# Antibody Fv variants against flagellar protein FliT

The target is flagellar protein FliT from Aeromonadaceae: MSFLAQLIELDARLFAELAKDDEFDQDYFEEQLIVRADLLKNVISDGNISASESSELITRSRRLKEAAEQLQQRLGEQLKQMNKGRRSVQAYQTVKRN

The starting Fv, numbered sequentially along each chain: VH: QVQLQESGPGLVKPSETLSLTCTVSGFSSSNSKDHWVRQAPGKGLEWLGVISYDGTTGYNTPFTSRLTISVDTSKNQFSLKLSSVTAADTAVYYCARSYVRAFEHWGQGTLVTVSS VL: EIVLTQSPDFQSVTPKEKVTITCRASQSIRDRLHWYQQKPDQSPKLLIKHASVSESGIPSRFSGSGSGTDFTLTINSLEAEDAATYYCQQSSGSPSTFGQGTKLEIK

Modelled complex:
């Protein structure tokens, strides 16, 4: 299996993870982005991709980045709501410790 | 290029402490973790434990009372101490490094024999 | 603890043939499964990480597949130099565990 075929498969797994709602695993996703970066280096250094394949790779990478940023924004808003409640408890606990 | 090398005594008496050091040369990052793995003669691989750059450790359950892993970042070294050894601890000991869970780099291994 | 069971334990194989080694996990580990090759008197060498991603410098005849509990390492045209013991390793749970190994020999 070529490095490009491996990257296509990995990207499909990343998009499937992004499509999850409450079951999204952020630690898994971040780990797999590091793996993706390493695999991408191998795709580039192999140098056997066509212009159309390169264009598709660039487009897919942009889509993946945009989807991840949208999810990160949604999770950040959920964390702000949770942290408003938790911040009240932690402020009490922090004052008690200090 | 990352290289790992185990060092320490090859012979340890029963009930004493097995002590090994792994010297790491090359790149290091906050995402890397360092592991000890052993292999008894003719047997499979057994994960012993891990240490992160910040000194956080994790040990395989059978070893939690006997195993200590430590790091000296100023020397690019991490160490294993296994107390109260028996003949069952005779094995080749490997140090290994992971960046994302897989063990990308391994030392050559060092045989430690536990014998009177 | 997550138990990994490899199959077969041993296989004698003719060069140029396809070899398939399986690894079954006692619970789902997603794709946190890695494959290593160990030749006699050598340290293990990472072949495939995260179920299907080849490590740099690994011959293209090696490939991995699977997710969840069932994983496969495939060698698509065995070479004499591929005689070794192969291990799977899971990194999903603590402790990390290895399969018992699969020894390949050349006929």
């Amino acid at each position: 299996m070529s490095f490009l075929a491996q990257l296509i498969e990995l990207d499909a797994r990343l998009f499937a993870e992004l499509a999850k709602d409450d079951e999204f695993d952020q630690d898994y996703f971040e780990e797999q982005l590091i793996v993706r970066a390493d695999l991408l280096k191998n795709v580039i250094s192999d140098g056997n991709i066509s212009a159309s394949e390169s264009s598709e790779l660039i487009t897919r990478s942009r889509r993946l980045k945009e989807a991840a940023e949208q999810l990160q924004q949604r999770l950040g808003e959920q964390l702000k709501q949770m942290n408003k409640g938790r911040r009240s408890v932690q402020a009490y606990q922090t004052v008690k410790r200090n | 290029q990352v290289q790992l090398q185990e060092s320490g005594p090859g012979l340890v008496k029963p009930s004493e402490t097995l002590s090994l050091t792994c010297t790491v040369s090359g790149f290091s990052s906050s995402n890397s973790k360092d592991h000890w793995v052993r292999q008894a003669p003719g047997k499979g691989l057994e994960w012993l434990g891990v240490i992160s750059y910040d000194g956080t450790t994790g040990y395989n359950t059978p070893f939690t009372s006997r195993l200590t892993i430590s790091v000296d970042t100023s020397k690019n070294q991490f160490s294993l101490k296994l107390s109260s050894v028996t003949a069952a601890d005779t094995a080749v000991y490997y140090c290994a490094r992971s960046y994302v869970r897989a063990f990308e780099h391994w030392g050559q291994g060092t045989l430690v024999t536990v014998s009177s | 603890e997550i138990v990994l069971t490899q199959s077969p334990d041993f296989q004698s194989v003719t060069p140029k043939e396809k070899v398939t080694i399986t690894c079954r996990a006692s619970q789902s580990i997603r794709d946190r499964l890695h494959w290593y090759q160990q030749k006699p008197d050598q340290s293990p060498k990472l072949l495939i990480k995260h179920a299907s991603v080849s490590e740099s410098g690994i011959p293209s005849r090696f490939s991995g597949s699977g997710s969840g509990t069932d994983f496969t390492l495939t060698i698509n045209s065995l070479e004499a130099e591929d005689a070794a013991t192969y291990y799977c390793q899971q990194s999903s749970g603590s402790p990390s565990t290895f399969g018992q190994g699969t020894k390949l020999e050349i006929k």

Every structure and binding outcome here is a computer prediction rather than a measurement.

1. Relative to the starting design, is a candidate with light-chain D31R and V53G predicted to bind more tightly or more loosely? Far more loosely. Light-chain Asp31 forms a salt bridge with target Arg13 and a hydrogen bond to target Tyr28, while light-chain Val53 rests against target Val35 and Leu39. The edited antibody cannot be placed reliably, so charge repulsion and lost hydrophobic contact are only plausible causes. The starting design remains the current lead.

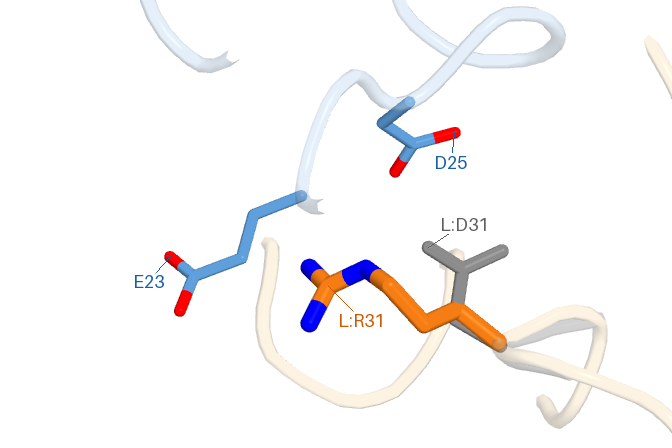
Light-chain D31R with target Glu23 and Asp25, the old binder overlaid on the new pose (old side chain gray, new orange, target residues blue). Only one of the repeated predictions is pictured each time, with dashes for its possible hydrogen bonds; the description keeps to bonds found in a majority of the models.

2. Is light-chain S52F expected to make a stronger binder than the current lead? Yes, much stronger. Serine only grazes target Gln6, Glu9 and Arg13, whereas phenylalanine lies against these and Leu10. The ring probably buries the leucine and the hydrocarbon stems of its polar neighbors, outweighing a lost backbone hydrogen bond between light-chain His50 and target Arg13. This candidate becomes the current lead.

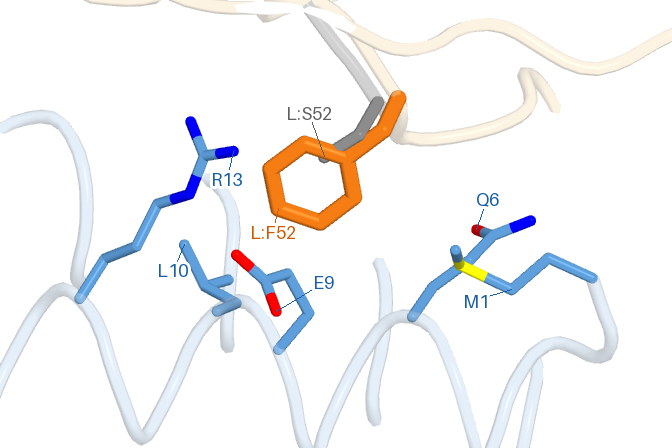
Light-chain S52F with target Gln6, Glu9, Leu10 and Arg13.

3. How would you characterize the predicted outcome of heavy-chain N31Y with light-chain F52S? Greatly impaired binding. The tyrosine settles against target Ile34, which asparagine hardly reaches, but the serine gives up the ring's packing along the target helix from Gln6 to Arg13. Whatever the tyrosine offers seems too little to cover that loss, and neither edit is kept.

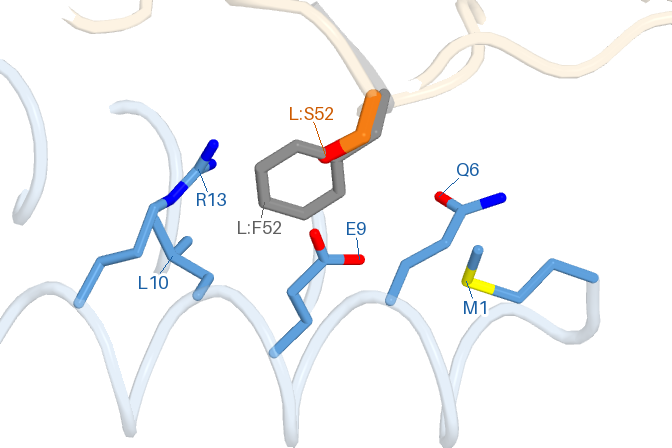
Light-chain F52S with target Gln6, Glu9, Leu10 and Arg13.

4. Consider heavy-chain R101S with light-chain R32Y and F52H. Do they raise, lower or preserve modelled binding? They lower it sharply. Both arginines lose their salt bridges to target Glu31, although the tyrosine hydrogen-bonds to it and leans on target Tyr28. Histidine engages target Arg13 but leaves the rest of phenylalanine's patch, and the antibody shifts position. Any of these changes could contribute, and the current lead stands.

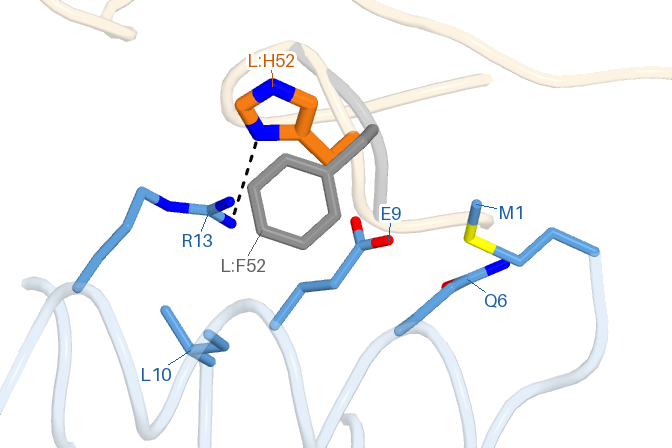
Light-chain F52H with target Gln6, Glu9, Leu10 and Arg13.

5. Does a candidate with light-chain R32Y and F52S gain or lose predicted affinity? It loses affinity and is set aside. The phenylalanine packing disappears, though light-chain Asp31 and His50 regain contacts with target Arg13. Tyrosine trades the salt bridge to target Glu31 for a hydrogen bond and contact with target Tyr28. The drop is milder than undoing S52F would suggest, so the tyrosine may partly compensate.

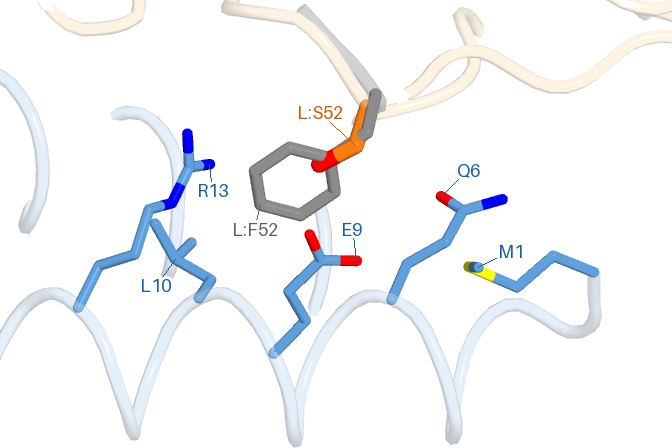
Light-chain F52S beside target Gln6, Glu9, Leu10 and Arg13.

6. With heavy-chain R101I and light-chain F52S and S54G, is the computed binding tighter or looser than the current lead's? Much looser. The edits remove side chains that pair with target Glu31, cover the patch around target Leu10 and hydrogen-bond to target Gln6. No dependable bound arrangement emerges, so we cannot say what the replacements touch or which matters most. None is carried forward.

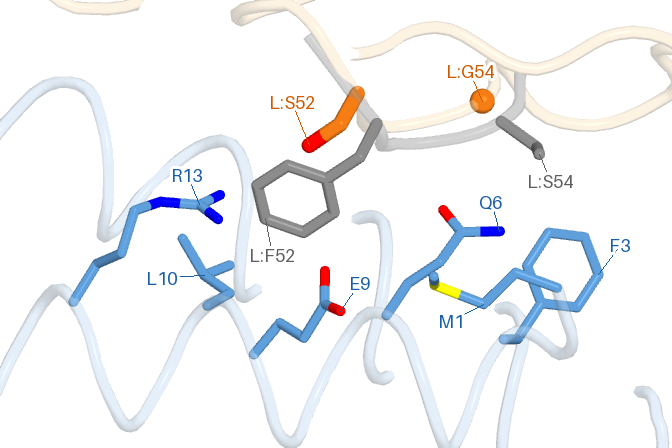
Light-chain F52S and S54G with target Phe3, Gln6, Glu9, Leu10 and Arg13.

7. Does light-chain D31R alone give a stronger predicted binder than the current lead? No, a weaker one, and it is dropped. Aspartate complements target Arg13 and hydrogen-bonds to target Tyr28. Arginine forfeits both interactions and puts its positive charge beside Arg13, while light-chain Phe52 loses contact with target Gln6. Exchanging attraction for repulsion is the likely cost.

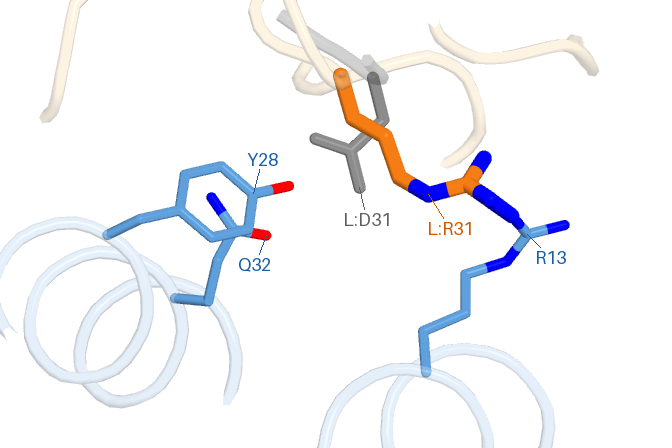
Light-chain D31R with target Arg13, Tyr28 and Gln32.

8. What is the modelled outcome of light-chain R30H with F52Y? Impaired binding, so neither is retained. Tyrosine preserves the ring's packing and adds a hydrogen bond to the backbone of target Leu10. Histidine, usually neutral, replaces salt bridges to target Glu17 and Asp25 with a hydrogen bond to Glu17. The lost charge is the likelier cause, though a cost from burying tyrosine's hydroxyl cannot be excluded.

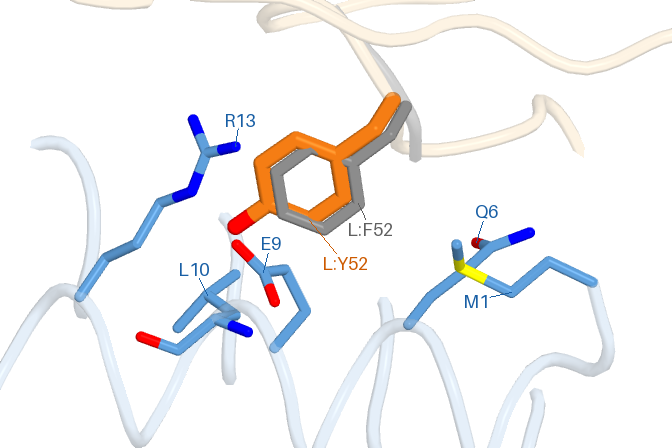
Light-chain F52Y with target Gln6, Glu9, Leu10 and Arg13.

9. Take heavy-chain Y99H with light-chain R30K. Do they raise, lower or preserve predicted binding? They raise it. Histidine hydrogen-bonds to target Asp38, where tyrosine has no consistent partner, and lysine maintains the salt bridges to target Glu17 and Asp25. Meanwhile, Asp38 loses both a salt bridge with light-chain Lys49 and an unfavorable approach to light-chain Glu55. The new hydrogen bond may help, but the edits' effects cannot be separated. Both enter the current lead.

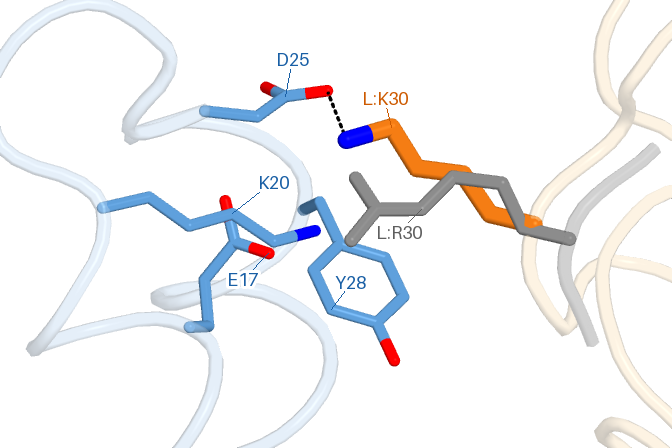
Light-chain R30K with target Glu17, Lys20, Asp25 and Tyr28.

10. Does a candidate with heavy-chain N31M and light-chain R32I and G93K gain or lose computed affinity? It gains affinity and becomes the current lead. Methionine lies against target Glu31 and Ile34, where asparagine only brushes Ile34. Isoleucine stays against target Tyr28 but gives up arginine's salt bridge to Glu31, and the lysine, like the glycine before it, makes no lasting contact. Light-chain Asp31 and Val53 lose packing against target Arg13 and Val35, respectively. A better hydrophobic fit could explain the gain, but no single edit can claim it.

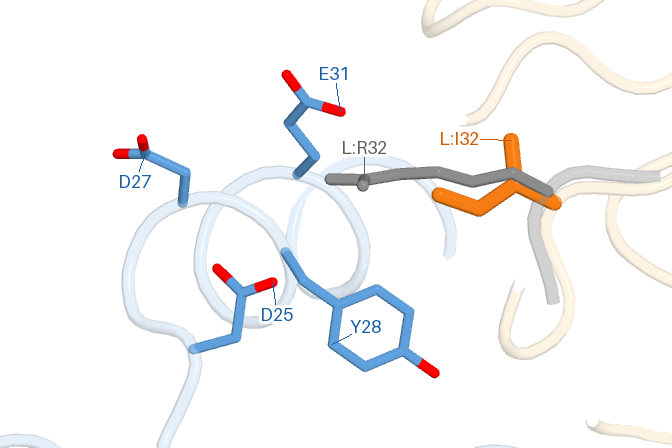
Light-chain R32I with target Asp25, Asp27, Tyr28 and Glu31.

11. Against the current lead, should we expect light-chain F52S with S54Q to bind more tightly or more loosely? The prediction is far looser binding. Serine touches target Glu9 and hydrogen-bonds to target Arg13 but cannot match the ring's coverage. Glutamine keeps the backbone hydrogen bond to target Gln6 and loses the side-chain one. A backbone bond with Arg13 also passes from light-chain Gly66 to His50. The missing ring probably dominates, and both edits are discarded.

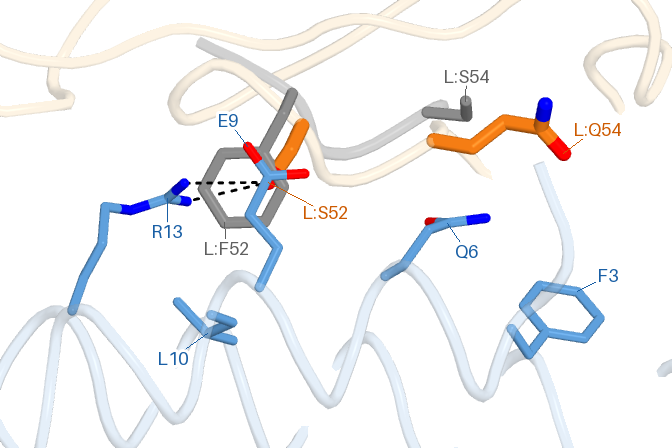
Light-chain F52S and S54Q with target Phe3, Gln6, Glu9, Leu10 and Arg13.

12. Is light-chain H50L predicted to give a stronger binder than the current lead? No, a much weaker one. Leucine retains histidine's contact with target Val35 but cannot hydrogen-bond to target Gln32. That may leave the glutamine's amide partly buried without a partner, a penalty that hydrophobic contact apparently fails to repay. Histidine stays.

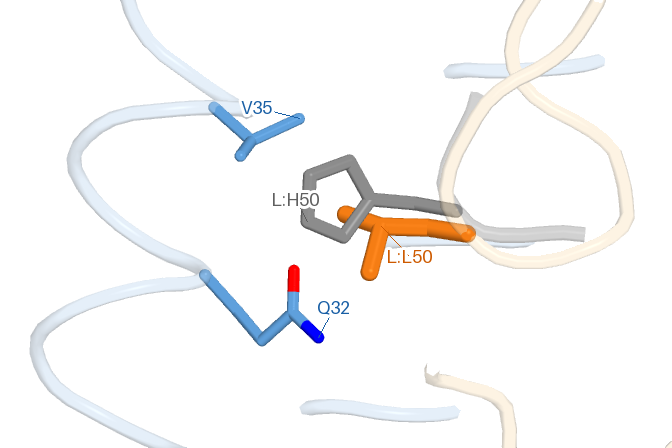
Light-chain H50L with target Gln32 and Val35.

13. How would you describe modelled binding after light-chain V53F? Severely impaired. Valine touches target Leu39, while phenylalanine also reaches Gln6, Leu10 and Val35. However, light-chain Ser54 loses its side-chain hydrogen bond to target Gln6. The bulky ring may crowd this region, though the contacts alone do not explain so large a drop. Valine stays.

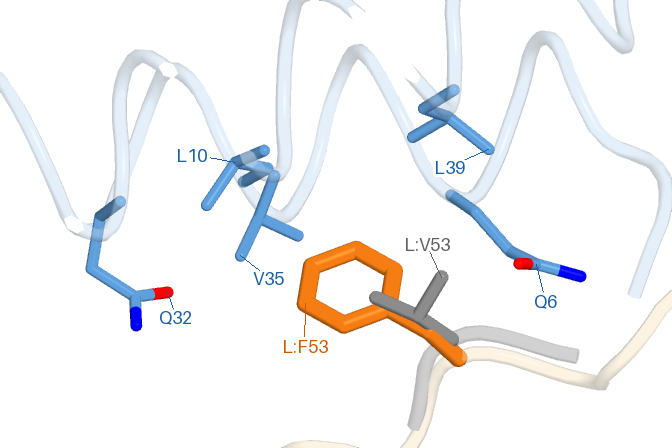
Light-chain V53F with target Gln6, Leu10, Val35 and Leu39.

14. Consider heavy-chain H99R with V100M. Is predicted binding raised, lowered or preserved? Lowered greatly, so the current lead holds. Arginine turns the hydrogen bond with target Asp38 into a salt bridge, and the new methionine meets target Glu31, Ile34 and Val35 just as valine does. Heavy-chain Met31 loses contact with target Glu31. These contacts scarcely account for the result; perhaps the longer side chains fit poorly or cost more to immobilize.

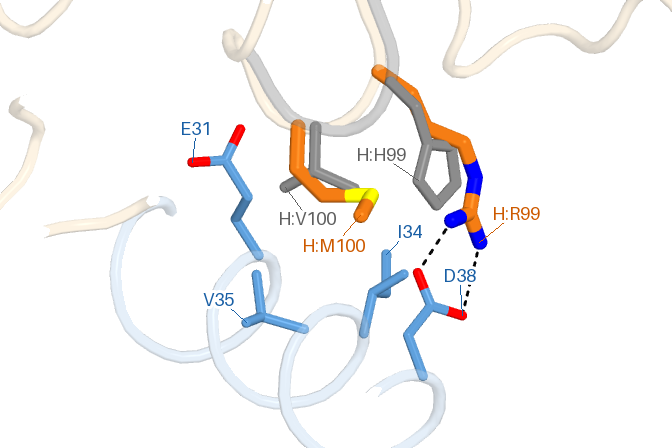
Heavy-chain H99R and V100M with target Glu31, Ile34, Val35 and Asp38.

15. Does heavy-chain R101K with light-chain S54T gain or lose affinity? Neither; predicted affinity is about the same. Lysine preserves the salt bridge to target Glu31, and threonine the hydrogen bonds to target Gln6, although heavy-chain Met31 slips away from target Glu31. Conserving the charge and the hydroxyl appears sufficient, but the current lead is unchanged.

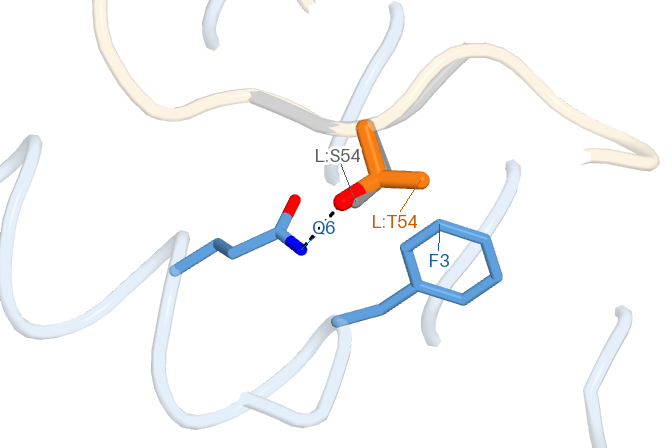
Light-chain S54T with target Phe3 and Gln6.

The best design overall is candidate 10, predicted to bind far better than the start. It carries heavy-chain N31M and Y99H with light-chain R30K, R32I, S52F and G93K.

Its sequence: VH: QVQLQESGPGLVKPSETLSLTCTVSGFSSSMSKDHWVRQAPGKGLEWLGVISYDGTTGYNTPFTSRLTISVDTSKNQFSLKLSSVTAADTAVYYCARSHVRAFEHWGQGTLVTVSS VL: EIVLTQSPDFQSVTPKEKVTITCRASQSIKDILHWYQQKPDQSPKLLIKHAFVSESGIPSRFSGSGSGTDFTLTINSLEAEDAATYYCQQSSKSPSTFGQGTKLEIK

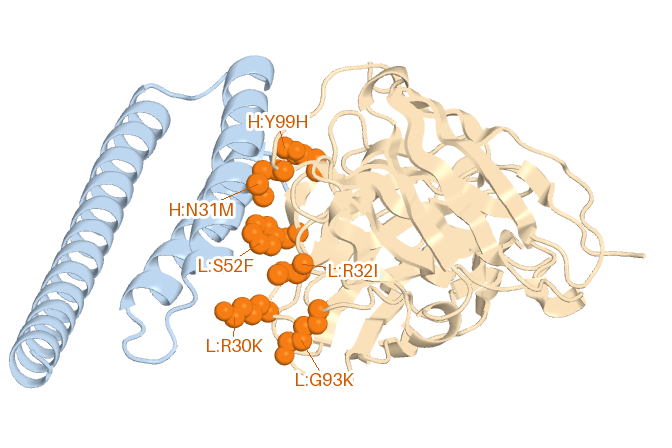
The whole final complex, with the target pale blue, the binder pale orange and side chains that differ from the start as orange spheres.

So what does FliT want from a binder? In the light chain, the predictions most clearly favor phenylalanine at 52, spread over target Gln6, Glu9, Leu10 and Arg13. Single edits also support aspartate at 31 opposite target Arg13, a hydrogen-bonding histidine at 50 beside target Gln32, and a compact valine at 53 against target Leu39. Combined edits suggest, less firmly, a positive charge at 30 for target Glu17 and Asp25, a side chain at 32 that packs against target Tyr28 and need not be charged, and a small hydroxyl-bearing residue at 54 for target Gln6.

In the heavy chain, where all the evidence comes from combined edits, the predictions favor methionine at 31 and valine at 100 against the target helix around Ile34, histidine at 99 facing target Asp38, and arginine or lysine at 101 for target Glu31.

They disfavor shrinking light-chain Phe52, reversing the charge of light-chain Asp31, making light-chain His50 nonpolar, putting a bulky ring at light-chain 53, or lengthening heavy-chain 99 and 100 together. Touching more of the target does not by itself improve predicted binding.